# A nanobody against a bacterial DUF3842 family protein

An arginine stands out from a helix of the target, a bacterial DUF3842 family protein, with a methionine and an isoleucine beside it and a short loop and strand beyond. The starting nanobody lay across this site. All structures and binding effects described here came from a model, and experiments might show otherwise.

Target sequence: MNIGVIDGMGGGLGSQIIESLKKEIDDSVKIIALGVNSGATMNMIRAGAHKGATGENAIKVSVGDLDIITGPLGIIIPNSMMGEITPGVAEAVASCRGKKFLLCINQPHVELIDVENKPVSVLIKELVQRIKDYIKSKTC

Starting nanobody: DVQLVESGGGLVQPGGSLRLSCAASESISTIRAMAWYRQGPGEQRELVAVILKDGSTYYADSVKGRFTISRDNAKNMVYLLMSNLRPEDTAVYYCNRDKNGPWGQGTQVTVSS

In silico complex, binder last:
């Protein structure tokens, strides 16, 4: 079971997700940090990811091996994060087989209908719980 | 908490080399990640290099190929070997671990002709 955490900018959201995953999910589940830049990757590695890689090609290659993908919604939106999410990255992430668990944070051009506005810490707890439930459903 | 003391900084000419040392007060053998950070004048502290317990290393693009992080668990030491130094590497360098904790005093690296 491989969880990919994809992020850009400083990797802050991705790092918070990883910290929460490390507390709640067994170490046998591998967490792969995939940063669009080296700073994001390093911050996510420091936060607890088992390994990581940086850049568009690394992300495109890695997403095929992921069962679960998590991070900000922007990772599937072309040209998001000040352009760090290229159309190629967004397409590869959106199209891959892994189940996406994404947070709508810092997306001023996107409004999700019927989604409550909550503090980031609450959203991450809910995200991690949904990931835990998904993993449990796959390992009957 | 582990106490971390940085040393080995100094004044060096462009193209020069330095080795920074980080001495830990306790065993680092069980610490998952050790890291070097730097903070230039008027800048925010930035992550420079990370080394994991299994020996895997990760670097900022600005230092990749020039800096090497290493750890010696037997001596409770973490090192940063800096080569081909540039004026933009001028900063106070800090060692830290995988948890949020107190920062040491750091060690000043100045690259100037």
């Amino acid at each position: 079971m491989n969880i990919g955490v994809i992020d850009g900018m400083g990797g802050g959201l991705g790092s918070q997700i990883i910290e929460s995953l490390k507390k709640e999910i067994d170490d046998s589940v591998k967490i792969i940090a995939l940063g669009v830049n080296s700073g994001a990757t390093m911050n996510m590695i420091r936060a607890g990811a088992h390994k990581g890689a940086t850049g568009e090609n690394a992300i495109k290659v890695s997403v095929g091996d992921l069962d679960i993908i998590t991070g900000p919604l922007g990772i599937i939106i072309p040209n998001s994060m000040m352009g760090e999410i290229t159309p190629g990255v967004a397409e590869a992430v959106a199209s891959c087989r892994g189940k996406k668990f994404l947070l709508c944070i810092n997306q001023p051009h996107v409004e999700l209908i019927d989604v409550e506005n909550k503090p980031v810490s609450v959203l991450i707890k809910e995200l991690v719980q949904r990931i835990k439930d998904y993993i449990k459903s796959k390992t009957c | 908490d582990v106490q971390l003391v940085e040393s080995g900084g100094g004044l060096v000419q462009p193209g020069g080399s330095l080795r920074l040392s980080c001495a830990a007060s306790e065993s680092i053998s069980t610490i998952r990640a050790m890291a070097w950070y730097r903070q230039g004048p008027g800048e925010q502290r930035e992550l420079v290099a990370v080394i994991l317990k299994d020996g895997s290393t990760y670097y900022a693009d600005s230092v990749k190929g020039r800096f090497t992080i290493s750890r010696d668990n037997a001596k409770n030491m973490v090192y940063l070997l800096m080569s081909n130094l540039r004026p933009e590497d001028t900063a106070v360098y800090y060692c830290n671990r995988d948890k949020n904790g107190p920062w040491g005093q750091g060690t000043q690296v100045t690259v100037s002709s």

Residues are numbered sequentially along each chain, not by an antibody scheme. Each step edited the incumbent, the best design up to that point, and was compared with it.

## The target's Arg46 and the end of its helix

The first step changed binder Arg32 to Leu and Asp98 to Phe. Arg32, in CDR1, had hydrogen-bonded to the backbone of target Ile45 and Arg46 and rested against Gly48, while Asp98, in CDR3, only grazed Arg46. The variant was predicted to bind far worse, and the model could not place it reliably. Arginine suits the exposed carbonyls at a helix end, which leucine cannot hydrogen-bond, but either edit could have been responsible.

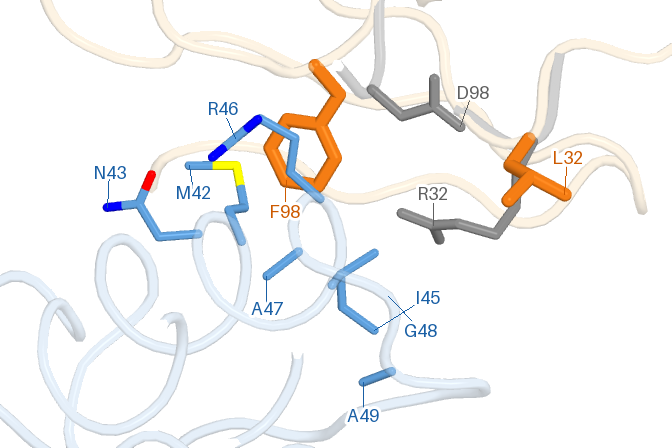
Arg32 to Leu and Asp98 to Phe, overlaid on the incumbent's pose near target Ile45, Arg46 and Gly48, with old side chains gray, new ones orange and target residues blue. In every panel, a dashed line is a polar contact in that particular model; a bond that most other predictions lack is treated as absent in the text.

Next came binder Tyr59 to Asn, Asp98 to Tyr and Asn100 to Asp. Tyr59, in CDR2, had brushed target Ser38 and Met42, Asp98 had brushed Arg46, and Asn100 had no regular partner. Together the edits were predicted to be very damaging. No dependable pose emerged, and such light contacts did little to explain the loss.

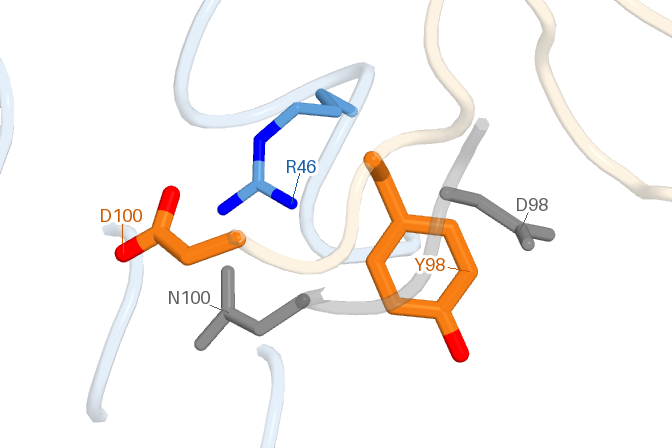
Asp98 to Tyr and Asn100 to Asp, superimposed on the incumbent's pose beside target Arg46.

Binder Arg97 to Gln altered a CDR3 residue that scarcely met target Arg46. The edit was predicted to weaken binding. Gln97 made a hydrogen bond to Arg46 through its backbone, so the contacts offered no reason for the decline.

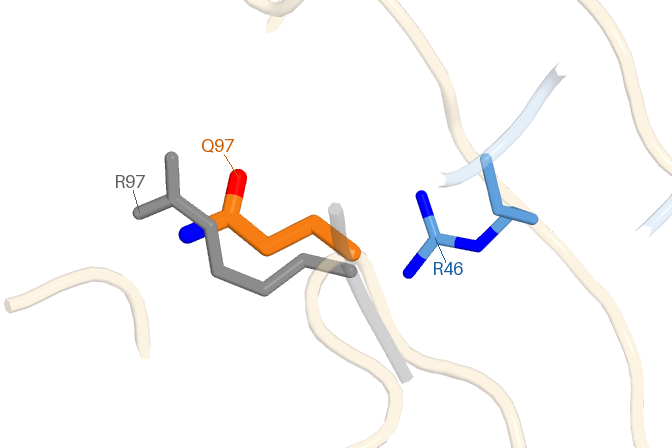
Arg97 to Gln beside target Arg46.

In CDR1, binder Ser29 to Phe was paired with Arg32 to Glu. Ser29 had no lasting contact, whereas Arg32 held the backbone of target Ile45 and Arg46. The modelled interaction got much weaker, leaving the pose uncertain and the starting design still the incumbent. A carboxylate facing backbone carbonyls was a plausible cause, although Phe29 may have contributed.

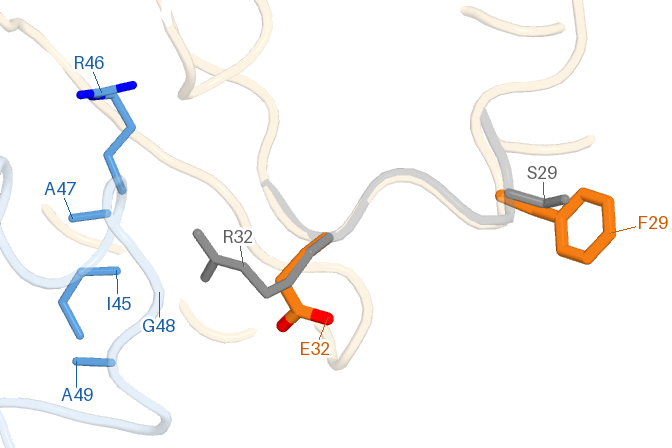
Arg32 to Glu and Ser29 to Phe, overlaid on the incumbent's pose near target Ile45, Arg46 and Gly48.

## CDR2 and the target's strand

Binder Leu52 to Val and Ser56 to Asp followed. Leu52 had lain against target Ile45, and Ser56 had no consistent partner. This pair was predicted to strengthen binding, and both edits were carried forward. Asp56 formed a salt bridge with target Lys51, the shorter Val52 hardly reached Ile45, and binder Asp98 gained a backbone hydrogen bond to target Arg46. The new charge pair probably outweighed the lost packing, though neither edit was tested alone.

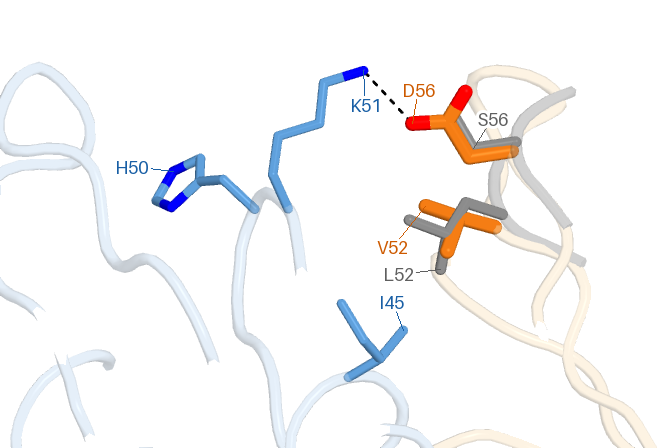
Leu52 to Val and Ser56 to Asp, with target Ile45, His50 and Lys51.

The next step took binder Asp56 to Gln and Lys99 to Gln. Asp56 had been paired with target Lys51, while Lys99, in CDR3, merely skimmed Arg46. The result was predicted to bind much worse and had no trustworthy placement. Neutral glutamine cannot form the salt bridge, a likely cost that could not be separated from the edit at 99.

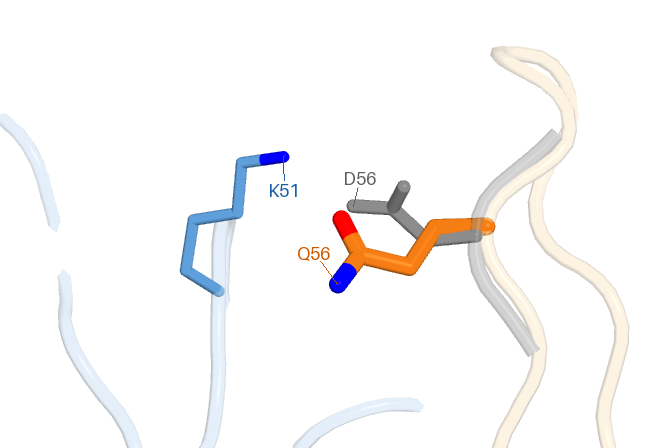
Asp56 to Gln, superimposed on the incumbent's pose beside target Lys51.

Binder Tyr58 to Phe removed just a hydroxyl. The tyrosine had packed against target Ile45 and Gly52 and hydrogen-bonded to the Gly52 backbone. This edit was expected to hurt badly. Phe58 lay against target Thr41, Met42, Ile45 and Gly52, but the hydrogen bond was gone, as was the one from binder Asp98 to target Arg46. Binder Leu47 gained packing with target Arg46, and binder Asp61 a hydrogen bond to target Ser38. Wider contact apparently could not replace a hydroxyl that fastened the ring to the strand.

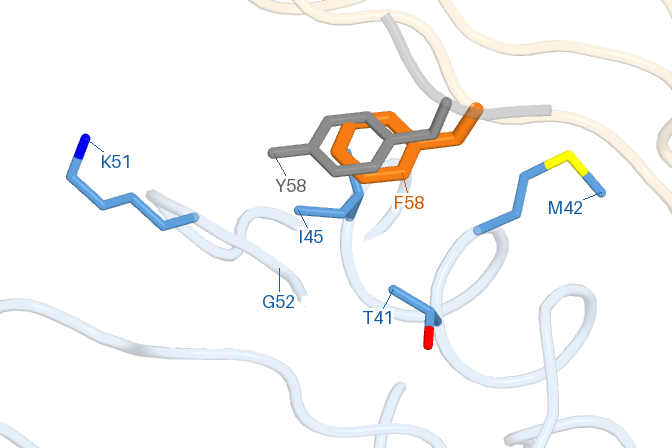
Tyr58 to Phe among target Thr41, Met42, Ile45, Lys51 and Gly52.

## Across the helix and strand

Binder Arg32 to Leu returned, now with Asp56 to Thr. The old residues had engaged the backbone at the target's helix end and target Lys51, respectively. The combination was predicted to weaken binding sharply, and the model found no convincing arrangement. Removing charged anchors from both places probably explained this, in unknown shares.

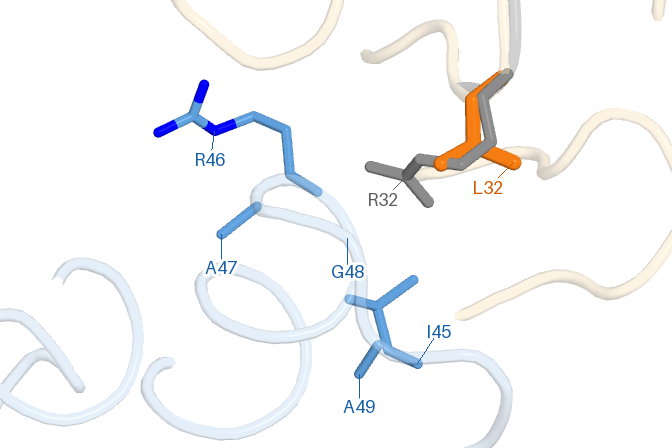
Arg32 to Leu, overlaid on the incumbent's pose near target Ile45, Arg46 and Gly48.

Another step combined binder Arg32 to Ser, Tyr58 to Gln and Tyr59 to Ile. Arg32 and Tyr58 had bonded to the target's backbone at the helix end and strand, and Tyr59 had lightly touched target Ser38 and Met42. The modelled interaction became far weaker, with no reliable pose. Serine likely lacked arginine's reach, and glutamine offered no ring to lay against target Ile45, but no single edit could be blamed.

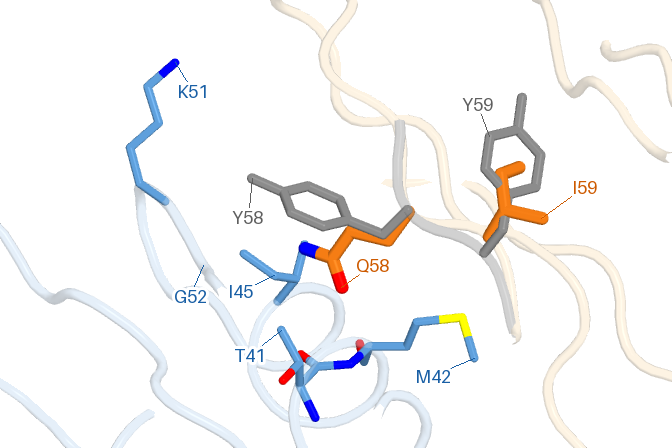
Tyr58 to Gln and Tyr59 to Ile, superimposed on the incumbent's pose near target Met42, Ile45 and Gly52.

Binder Tyr58 to Arg came with Asp98 to Asn and Lys99 to Phe. Tyr58 had spanned target Ile45 and Gly52. Asp98 had packed against target Arg46 and bonded to it through its own backbone, while Lys99 only grazed it. The set was predicted to be severely damaging and could not be placed with confidence. Arginine at 58 would trade the ring for a positive charge near target Lys51, one possible cause among several.

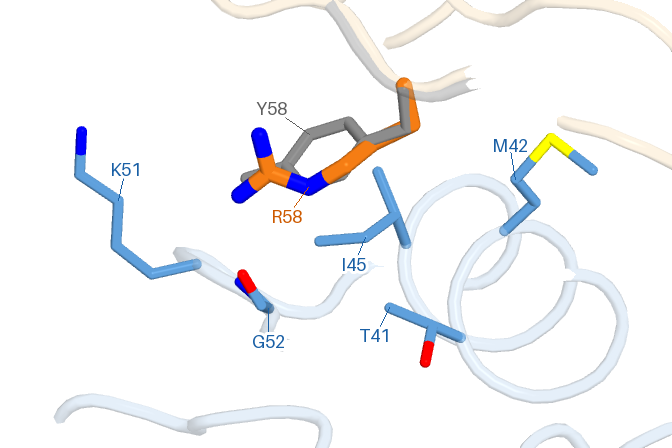
Tyr58 to Arg, overlaid on the incumbent's pose near target Ile45, Lys51 and Gly52.

Binder Tyr58 to Arg was then combined with Asp98 to Leu and Asn100 to Thr. Tyr58 and Asp98 had the contacts just described, and Asn100 by now brushed target Arg46. Predicted binding was again far worse, and the pose unresolved. Both this variant and the previous one gave up the tyrosine and the acid near Arg46, so either loss could have mattered.

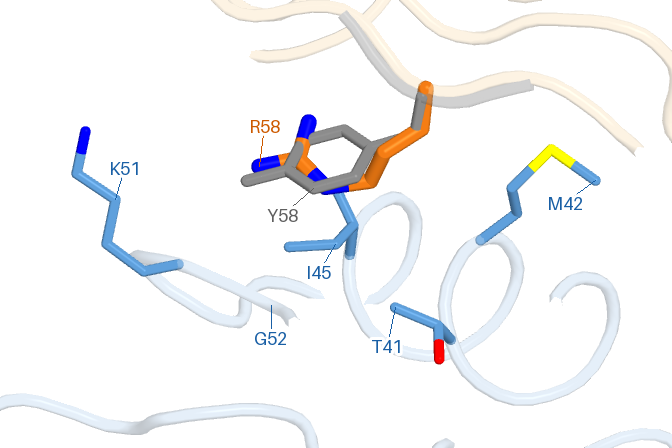
Tyr58 to Arg, superimposed on the incumbent's pose with target Thr41, Met42, Ile45, Lys51 and Gly52.

## Around the target's Met42 and Arg46

Binder Arg32 to Glu and Arg97 to Asp reversed two charges. Arg32 had held the target's helix end, and Arg97 had marginal contact with target Arg46. The edits were expected to hurt greatly, and no credible pose was found. Any attraction to Arg46 seemingly failed to make up for the arginines, consistent with the earlier variants at both positions.

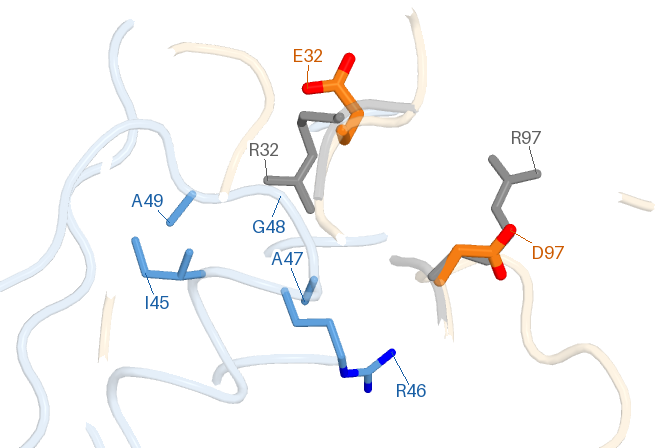
Arg32 to Glu and Arg97 to Asp, overlaid on the incumbent's pose near target Ile45, Arg46 and Gly48.

Binder Tyr59 to Gln replaced a residue on the fringe of target Ser38 and Met42. It was predicted to bind worse. Gln59 kept those faint contacts, but binder Lys99 now pressed against the like-charged target Arg46, and binder Asp98 lost its backbone hydrogen bond there. The tyrosine may therefore have helped indirectly, by steadying the binder's position.

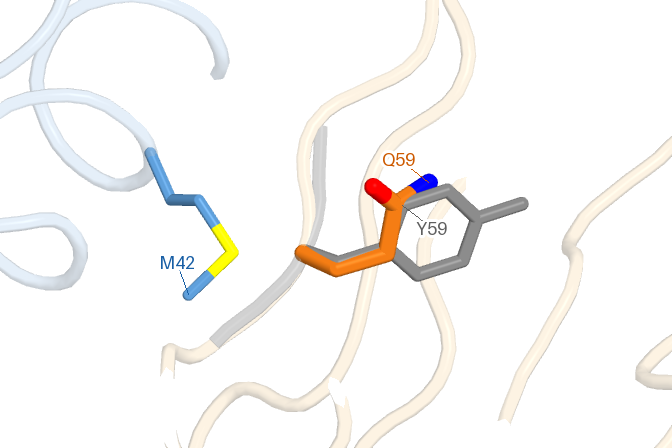
Tyr59 to Gln beside target Met42.

Binder Ser29 to Ala, Ala33 to Thr and Asn100 to Asp were made together. Neither CDR1 residue had a persistent contact, and Asn100 just reached target Arg46. The edits were predicted to be advantageous, and all entered the incumbent. Thr33 hydrogen-bonded to target Arg46, binder Ala35 and Val50 packed against that arginine, and binder Tyr58 added contact with target Met42. Ala29 and Asp100 had no steady partner. A snugger enclosure of Arg46 was the likely benefit, although Thr33's share was not isolated.

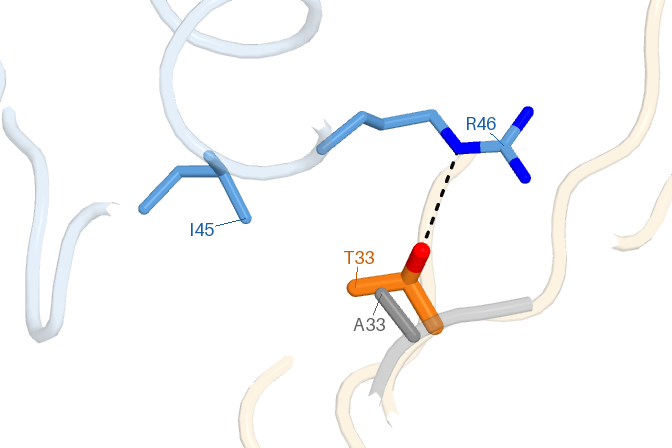
Ala33 to Thr beside target Ile45 and Arg46.

Binder Ile31 to Val shortened a CDR1 side chain that had no regular contact with the target. The modelled interaction got stronger, and the edit was kept. Val31 also stayed clear of the target, but binder Asn96 gained a hydrogen bond to target Arg46. The smaller side chain may have let the neighbouring loops settle differently.

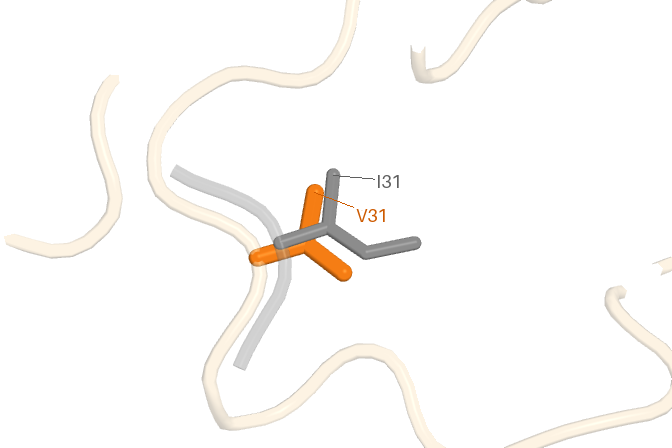
Ile31 to Val, with no target residue close enough to be drawn.

## The interface as a whole

That last variant was the best overall, carrying Ala29, Val31, Thr33, Val52, Asp56 and Asp100. It was predicted to bind far better than the starting nanobody, and its interface was modelled with confidence.

Final nanobody: DVQLVESGGGLVQPGGSLRLSCAASESIATVRTMAWYRQGPGEQRELVAVIVKDGDTYYADSVKGRFTISRDNAKNMVYLLMSNLRPEDTAVYYCNRDKDGPWGQGTQVTVSS

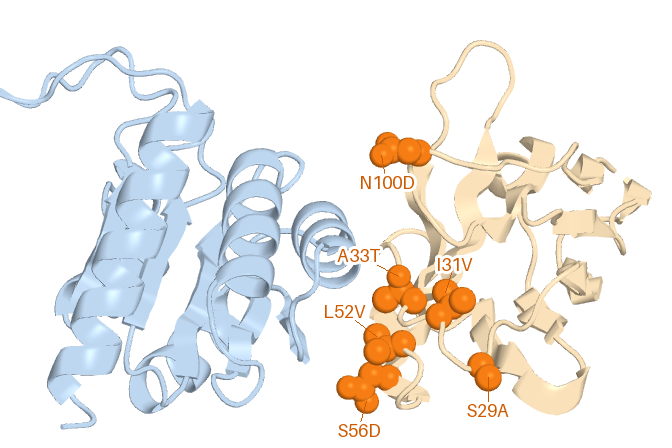
The final complex, with the target pale blue, the binder pale orange and side chains that differ from the start shown as orange spheres.

The predictions favored enclosing target Arg46 with hydrogen-bonding partners, here binder Thr33, Asn96 and the backbone of Arg97, and with compact nonpolar side chains, here Ala35 and Val50. They favored arginine at binder position 32, which in the final design bonded to the backbone of target Ile45, Arg46 and Ala49, although it was never replaced alone.

Along the strand, the predictions favored tyrosine at binder position 58, with its ring against target Met42 and Ile45 and its hydroxyl available to the Gly52 backbone. Acidic side chains suited target Lys51, which ended up paired with binder Asp54 and Asp56. The framework completed the interface, with binder Leu47 against target Met42 and Asn43 and the backbone of binder Asp61 bonded to target Ser38.

The predictions argued against removing the binder's Tyr58 hydroxyl, against glutamine at 59 or 97 despite their light contacts, and, less directly, against giving up Arg32, Asp56 or Asp98. Extra packing alone was a poor guide, and the favored designs kept their polar anchors to the target's backbone.